Side-chain changes in a nanobody modelled against F-box protein At1g11810

The nanobody in this study covered a surface of strands and loops on the Arabidopsis thaliana F-box protein At1g11810, where aromatic and aliphatic side chains lay among charged groups and exposed backbone. All structures and binding effects described here came from calculation, not experiment.

Target sequence: MTTTMSTLPVVLVDEILARVPITSLRSLRSTCKKWEASSKTNLVGGKATARKSSHVGFILIGDKICSMKLDLNGGDDFVDTSVNQVSAFDGFAISQLFHCDGLLFCISNNHYSNYTLMVCNMYLGETRLIQNRSLFESYQNFCSYAFGYDSSKNRNHKILRNNSVSGGYEIYSLKSDSWKDLNVDLEKSIHLWRLGSVSLKGNAYFRVIKVIEEGVWEYNLLCFDFTRESFGKLLSLPFESLGDEGEGIMVISCVRDDHLAVLYQRDTLGIWISTEIEPNKVSWREFLQVDLATLDGFPDVFIAGRFIVDEEKQVVVVFGQETELDLNHGNAFIFGRDGYFTSFTVGDAPPEDFTSYVPSLVSLQIDKTGKRKARDD

Starting nanobody: ELQLVESGGGLVQAGGSLTVSCAASSATFSSYAMGWSRQAPGKERELVAQITSGGSTWYRDTVKGRFTISRDNAKNTLYLQMNSLKPEDTAMYYCARSYEYNGDIYTAWQYWGQGTQVTVSG

Predicted starting complex, target first:
């Protein structure tokens, strides 16, 4: 049963707003633009802005959505974090979290067998439950997802779903509240990883492998264009991965909502930031290189996950896991230049899927004609 | 070209047991996640079991406790032991492969073989 319930979004927003006085929508929108502008000028800012960098967003810890604020203090070894479980999601076991255009797309495994897909506007307190197709139960455990929007005037938000059992693709439109099959023409030598797509400027970027010959492959980057509803051409990476089959770790993340960052981990941990990124074009600059073998006290086994680039502090914050997991502790690592590294505890379980958050005025309510059409169908 | 050859299917009585196997022609077999999917007439293909390169397993609820997936990396062979078979298990069984990264990450399942028919009567 698909429901669009106005009360669920209100509960989520009420928790956030109850801790801060409710401001007008114009005031909050102005504040968000100011924060964006300040973030963009920190590269050339004065001493006061150089002493503090803040990252605000949501993170999965275990199967719980938590709000997170991360402050990187200047001239001080102390990392100040604030992590709070979002109680409005109590009762949901969240397996994946995506952010696009100030909306959260969440995939919840209800306690035993049924997946729930929802899109949330945390600022407006709105939640939209996504109606699934009748056959979804047969493949619900084996889907990968991407979240984005097209270039239409009012931005139609869309969800791409890949059924890994059949290899098929389907796309959901928030505007039409419906799924359709998508005929994807992708070379057989190209394989998308099921985890880790990121949304950037309305489109989704995937880590992929391109198979050169059996047992020999390399990483590549691929964009799904939500306007054309198709994949672009393979995008080049700033590192060599051929010959590293299965040993190299590639992760992607966003920077400032308009650039992509890529991390590649072998003996070294390299981070690059895009100078140009479009569905069929990319260029890169180096940000940081760390020789992991030279770090005293660094874990013997570490698998990098989502990461945050802080250009002002010239560090990267990496969430990840230390082998098959210390299920009782979640750590994040901060890497900087000249062998600097430190760690901090994020929660009682390994952290996953951090995403930055910017409030949005996009309404998720189904309009009168959409609701009437769904009931008449 | 990669070959996955399924065998061991046949006719079996309800409540009986059967083992199907999949021989792979790849020296890199040990690096892949492997799985068994099945397709009954008029039905969609469904994954019934998977096993990672490190031996971690998953089973569909309808077969959990009755089916056991295993792999022999030295022989490049995947197995599915099916016990307490029911007429609903009648299907063409396909061996499937997926790329694996550090034990957890999969791509879409690839099917390279013709499958092996399992028919459960009674």
């Amino acid at each position: 049963m698909t429901t669009t319930m106005s009360t669920l979004p209100v509960v989520l927003v009420d928790e956030i707003l109850a801790r801060v006085p409710i401001t007008s929508l114009r005031s909050l929108r102005s504040t968000c633009k100011k924060w964006e502008a300040s973030s963009k000028t920190n590269l050339v800012g004065g001493k006061a802005t150089a002493r503090k960098s803040s990252h605000v967003g949501f993170i999965l810890i275990g199967d719980k959505i938590c709000s997170m604020k991360l402050d990187l203090n200047g001239g001080d070894d102390f990392v100040d974090t604030s992590v709070n479980q979002v109680s409005a999601f109590d009762g949901f076991a969240i397996s994946q979290l995506f952010h696009c255009d100030g909306l959260l797309f969440c995939i919840s495994n209800n306690h035993y067998s049924n997946y729930t897909l929802m899109v949330c506007n945390m600022y407006l307190g709105e939640t939209r439950l996504i109606q699934n197709r009748s056959l979804f139960e047969s493949y619900q455990n084996f889907c990968s997802y991407a979240f984005g929007y097209d270039s239409s005037k009012n931005r139609n938000h869309k969800i791409l779903r890949n059924n890994s059992v059949s290899g098929g693709y389907e796309i959901y439109s928030l505007k039409s509240d419906s799924w359709k099959d998508l005929n994807v023409d992708l070379e057989k030598s190209i394989h998308l990883w099921r985890l880790g797509s990121v949304s950037l400027k309305g489109n989704a970027y995937f880590r992929v492998i391109k198979v050169i010959e059996e047992g020999v492959w390399e990483y590549n980057l691929l964009c799904f264009d939500f306007t054309r509803e198709s994949f672009g051409k393979l995008l080049s990476l700033p590192f060599e991965s051929l010959g590293d089959e299965g040993e190299g770790i590639m992760v992607i993340s966003c920077v400032r909502d308009d650039h992509l960052a890529v991390l590649y981990q072998r003996d070294t941990l390299g981070i690059w930031i895009s100078t140009e990124i479009e569905p069929n074009k990319v260029s890169w600059r180096e940000f940081l290189q760390v020789d992991l073998a030279t770090l005293d006290g660094f874990p013997d086994v570490f698998i990098a996950g989502r990461f945050i680039v802080d250009e002002e502090k010239q560090v990267v914050v990496v969430f990840g896991q230390e082998t098959e997991l210390d299920l009782n502790h979640g750590n994040a690592f901060i890497f900087g230049r000249d062998g600097y590294f430190t760690s901090f505890t994020v929660g009682d379980a390994p952290p996953e899927d951090f995403t930055s958050y910017v409030p949005s005025l996009v309404s998720l309510q189904i309009d009168k004609t959409g609701k009437r059409k769904a009931r008449d169908d | 070209e990669l070959q996955l050859v399924e065998s061991g299917g046949g006719l079996v009585q309800a409540g009986g047991s059967l083992t199907v196997s999949c021989a792979a022609s790849s020296a890199t077999f040990s690096s892949y996640a492997m799985g068994w999917s099945r397709q009954a007439p008029g039905k969609e293909r469904e994954l019934v079991a998977q096993i990672t390169s490190g031996g971690s397993t998953w089973y569909r609820d309808t077969v959990k406790g009755r089916f056991t997936i295993s792999r022999d990396n030295a022989k490049n062979t995947l197995y599915l032991q099916m016990n307490s078979l029911k007429p609903e298990d009648t299907a063409m069984y396909y061996c499937a492969r997926s790329y694996e990264y550090n034990g957890d990450i999969y791509t879409a399942w690839q099917y390279w073989g013709q499958g092996t028919q399992v028919t459960v009567s009674g």

In the starting model, the binder's CDR3 loop lay across the target's His191 to Arg194 and reached Ser164 and Val165. Binder residues Ser26 and Tyr32 in CDR1 hydrogen-bonded to target Glu214, which also formed a salt bridge with binder Arg97. The binder's Leu47 and Trp58 rested against target Phe142. This design was the first lead, and each variant was built from and compared with the current lead.

The Y101F/N102Y variant was predicted to bind far worse. In CDR3, Tyr101 had lain against target Trp193, Tyr219, Gly248 and Ile249 and hydrogen-bonded to the Gly248 backbone, while Asn102 had only grazed target Ile303. The variant could not be placed reliably. Losing the hydroxyl at 101 or adding bulk at 102 may have been responsible, and neither mutation was kept.

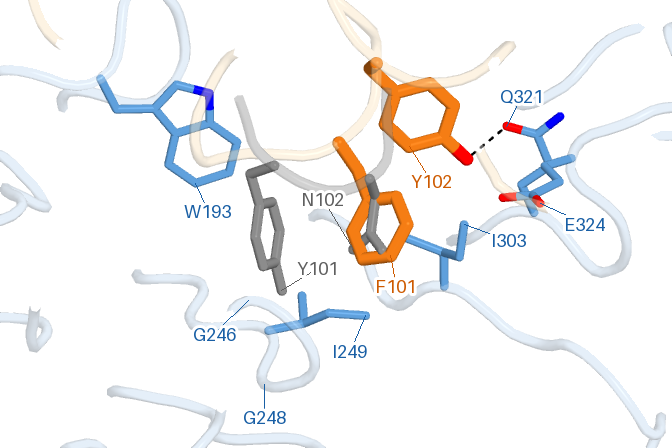
Y101F/N102Y, with old side chains in gray, new ones in orange and target residues, including Trp193, Gly248, Ile249 and Ile303, in blue. Only one of the repeated predictions is pictured each time, with dashes for its possible hydrogen bonds; the text goes by what most predictions agree on, which may be fewer bonds.

With N102H/A108P, also in CDR3, predicted affinity rose sharply. His102 settled against target Ile249 and Ile303, and Pro108 touched target Gly167 where alanine had touched Ser164. Binder Tyr99 gained target Trp217, and a backbone hydrogen bond with target Arg194 passed from binder Tyr106 to Ile105. The imidazole may have offered more packing surface and the proline may have stiffened the loop, but their contributions were not separated. This variant became the current lead.

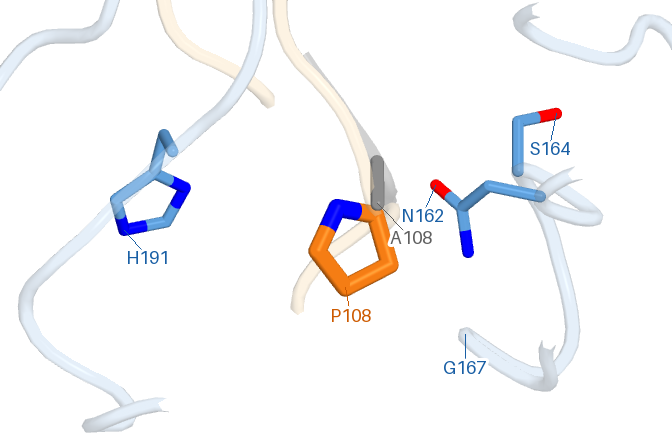
A108P beside target Asn162, Ser164, Gly167 and His191.

W109M was predicted to impair binding. Trp109, late in CDR3, had covered target Ser164 and Val165 and shared a backbone hydrogen bond with Ser164. Methionine made no lasting contact, and the nanobody adopted a different pose. The broad, rigid indole probably seated this stretch better than a flexible chain could. Trp109 stayed.

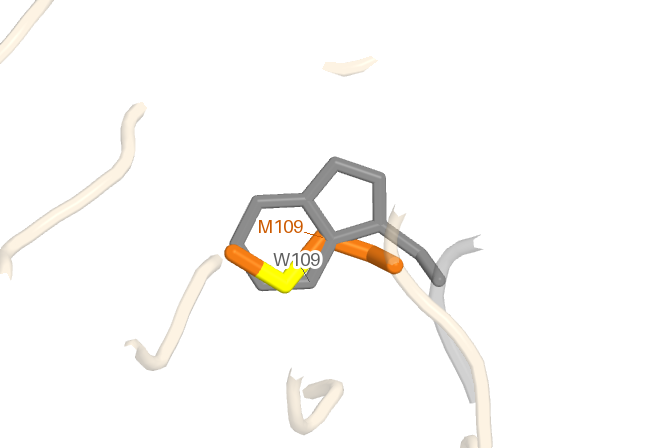
W109M, with the old binder superimposed on the new pose and no target residue near enough to draw.

The calculation strongly disfavored Y99V/H102N. Binder Tyr99 had spanned target His191, Ile209, Val211 and Trp217, and His102 had met target Ile249 and Ile303. No dependable complex emerged for the variant, which was dropped. Valine was plausibly too short for that largely hydrophobic patch, although the return to Asn102 could also have caused the loss.

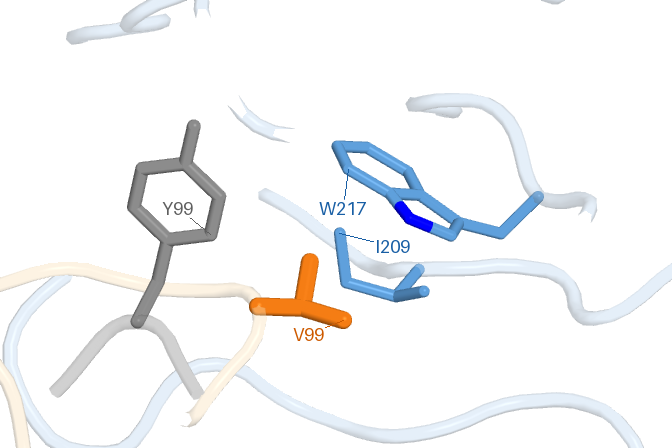
Y99V near target Ile209 and Trp217, with the old binder superimposed on the new pose.

A27Y, in CDR1, had a large negative predicted effect. Ala27 had made no persistent contact with the target, and the tyrosine variant had no trustworthy pose, so the contacts did not explain the result. The current lead was retained.

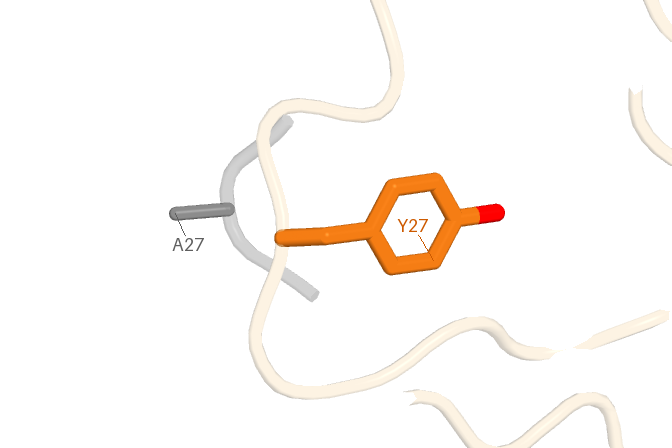
A27Y, with the old binder overlaid on the new pose and no target residue within drawing range.

A27D left predicted affinity about the same. Like alanine, aspartate found no stable partner on the target. Contacts shifted elsewhere: binder Arg60 gained a hydrogen bond to target Gln140, for example, while binder His102 lost target Ile303. Such changes may have offset one another, and the mutation was not carried forward.

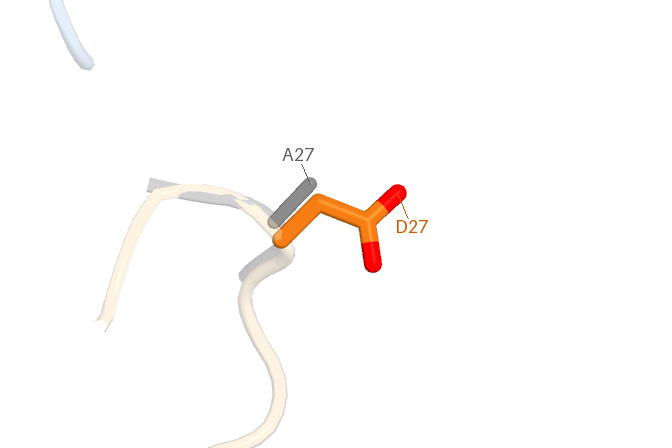
A27D, with no target residue close enough to show.

Predicted affinity fell steeply with H102N/Q110N. In CDR3, His102 had leaned on target Ile249 and Ile303, and Gln110 had both touched and hydrogen-bonded to target His191. The variant's placement was uncertain, and it was set aside. A shorter amide at 110 might not have reached His191, but the simultaneous removal of His102 prevented assigning the loss to either position.

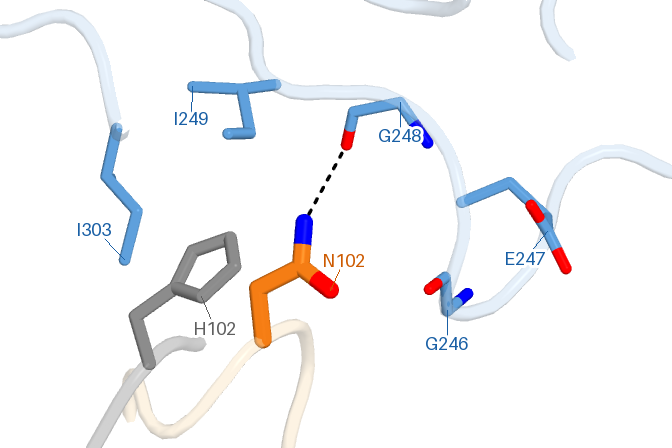
H102N beside target Gly246 to Ile249 and Ile303.

A27F was predicted to improve binding. Where alanine had lacked a partner, the phenyl ring lay against target Glu214. Binder Leu2 also gained contact with that glutamate, while binder Thr28 lost its hydrogen bond to it. Packing along the glutamate's methylene groups may have supplied the benefit. Since tyrosine had fared so differently, its hydroxyl seemed a likelier problem than its ring, though no contact showed why. The Phe27 variant became the current lead.

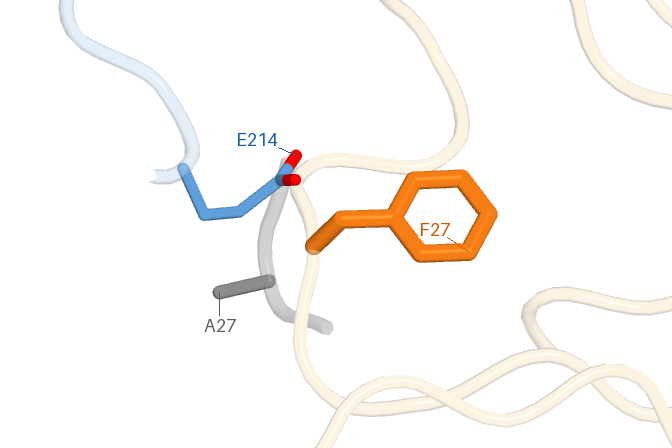
A27F beside target Glu214.

The predicted effect of I105L/Q110H was strongly negative. In CDR3, Ile105 had met target Arg194 through both packing and a backbone hydrogen bond, and Gln110 had rested on target His191. The variant gave no reliable pose and was discarded. Altered branching at 105 or a rigid ring at 110 could have disturbed the loop's fit.

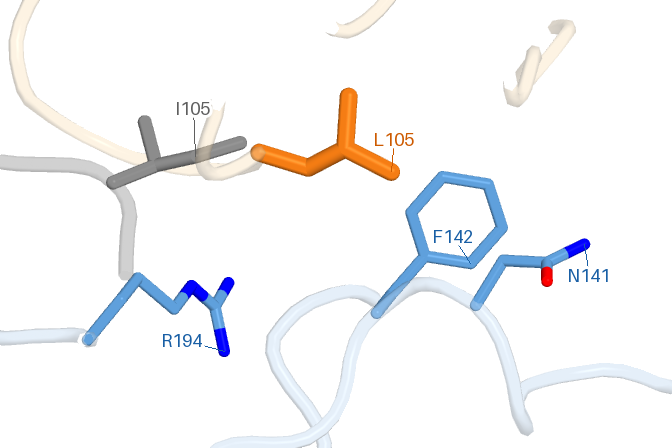
I105L with target Asn141, Phe142 and Arg194, the old binder superimposed on the new pose.

I105A, on its own, was predicted to bind much worse. No credible complex replaced the one in which Ile105 had engaged target Arg194. Alanine can make the same backbone hydrogen bond, so the result suggested that the larger, branched side chain mattered for packing or loop shape. Ile105 was kept.

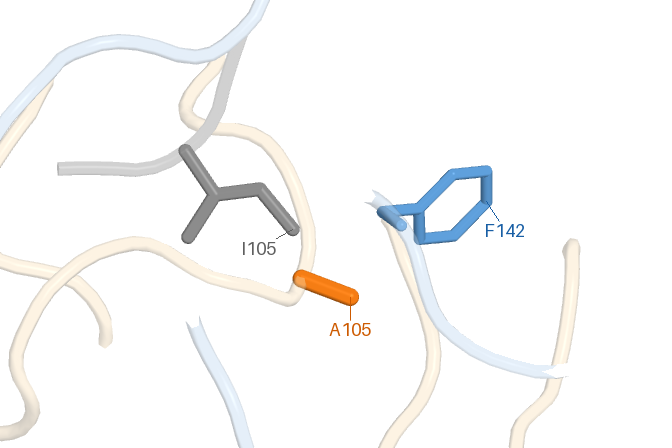
I105A near target Phe142, with the old binder overlaid on the new pose.

Y106L was favored by the calculation. Leucine preserved this CDR3 position's contacts with target His191, Leu192, Trp193 and Ile209, giving up tyrosine's hydrogen bond to target Arg207. Binder Tyr101 gained a hydrogen bond to the target backbone at Met250, as did binder His102 at Gly246 and Glu247, although binder Ile105 lost its backbone bond with target Arg194. The smaller hydrophobic side chain may have let the loop settle more closely. This variant became the current lead.

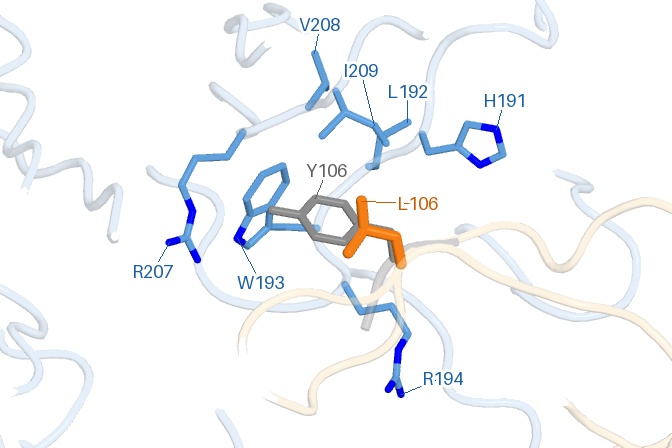
Y106L among target residues including His191, Leu192, Trp193, Arg207 and Ile209.

Y101W was predicted to impair binding severely. Binder Tyr101 had contacted target Trp193 and Ile249 while hydrogen-bonding to the Met250 backbone. Tryptophan instead met target Glu247, Ile249 and Ile303 in a changed pose, without that bond. The indole probably could not reproduce tyrosine's shape and donor position, and it was not adopted.

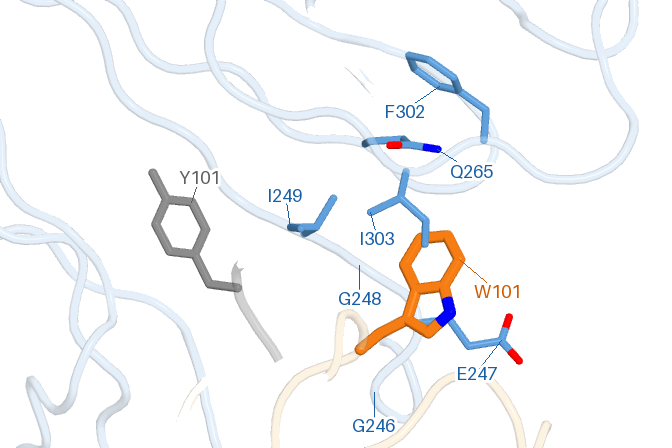
Y101W near target Glu247, Ile249, Phe302 and Ile303, with the old binder superimposed on the new pose.

For W58Y/Y101L, predicted affinity fell greatly. Trp58 in CDR2 had covered target Gln140 and Phe142, and Tyr101 had engaged target Trp193, Ile249 and Met250. The variant could not be positioned with confidence and was rejected. Leucine's lack of a ring and hydroxyl offered one explanation, but the smaller aromatic at 58 may also have contributed.

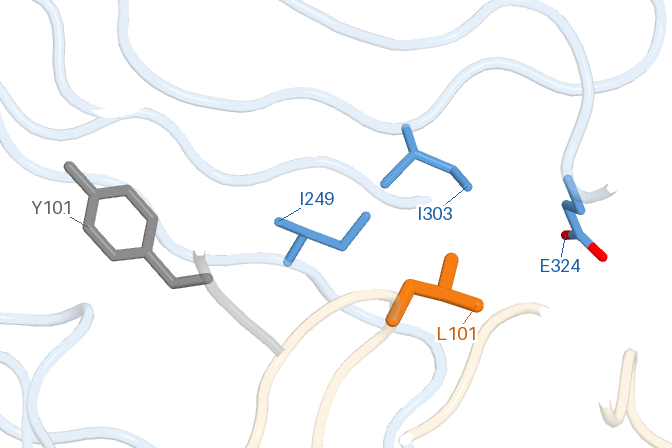
Y101L with target Ile249, Ile303 and Glu324, the old binder overlaid on the new pose.

The predicted effect of T107V was roughly neutral. Valine kept this CDR3 position's contacts with target Ser164 and Leu192, including the backbone hydrogen bond with Leu192. It lost threonine's hydrogen bond to target Asn162 and added packing against target Arg194. The similar shape apparently mattered more than the hydroxyl. The current lead kept Thr107.

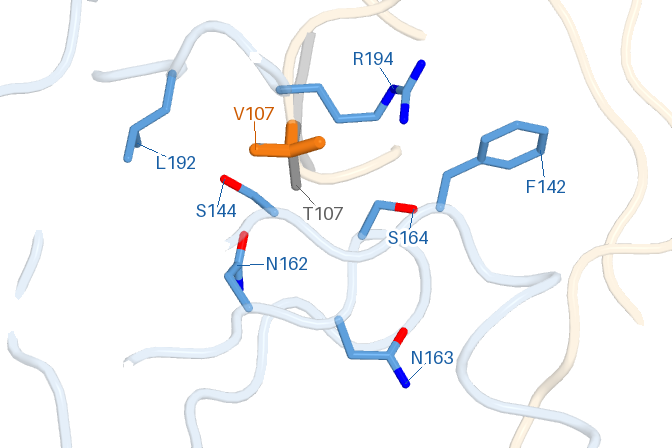
T107V among target residues including Asn162, Ser164, Leu192 and Arg194.

The best design overall carried A27F/N102H/Y106L/A108P. It had a confidently modelled interface and was predicted to bind far better than the starting nanobody.

Final nanobody: ELQLVESGGGLVQAGGSLTVSCAASSFTFSSYAMGWSRQAPGKERELVAQITSGGSTWYRDTVKGRFTISRDNAKNTLYLQMNSLKPEDTAMYYCARSYEYHGDILTPWQYWGQGTQVTVSG

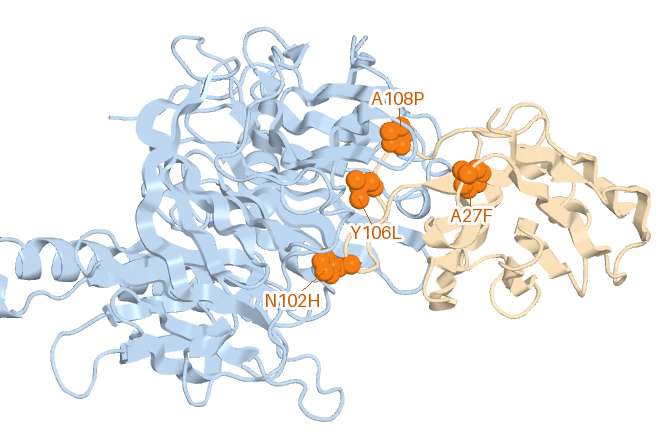
The whole final complex, with the target in pale blue, the binder in pale orange and the side chains that differ from the start as orange spheres.

Against this target, the predictions favored a CDR3 that combined hydrophobic packing with hydrogen bonds to exposed backbone. On the binder, that meant Tyr99 against the patch around target Ile209, Leu106 along target His191 to Trp193, and Trp109 over target Ser164 and Val165. It also meant polar rings, Tyr101 and His102, facing the target's Gly246 to Met250, with histidine supported only in combination with Pro108. Binder position 105 favored isoleucine, whereas 107 accepted threonine or valine.

Around this core, binder Tyr32 and Arg97 held target Glu214, and binder Leu47, Trp58, Arg60 and Asp61 covered target Gln140 to Phe142, though none was varied alone. Phenylalanine was preferred at binder position 27, even though its contact with Glu214 did not persist in the final model. The calculations argued against tyrosine at 27, tryptophan at 101, alanine at 105 and methionine at 109, and disfavored every paired mutation that replaced Tyr99, Tyr101, His102 or Gln110.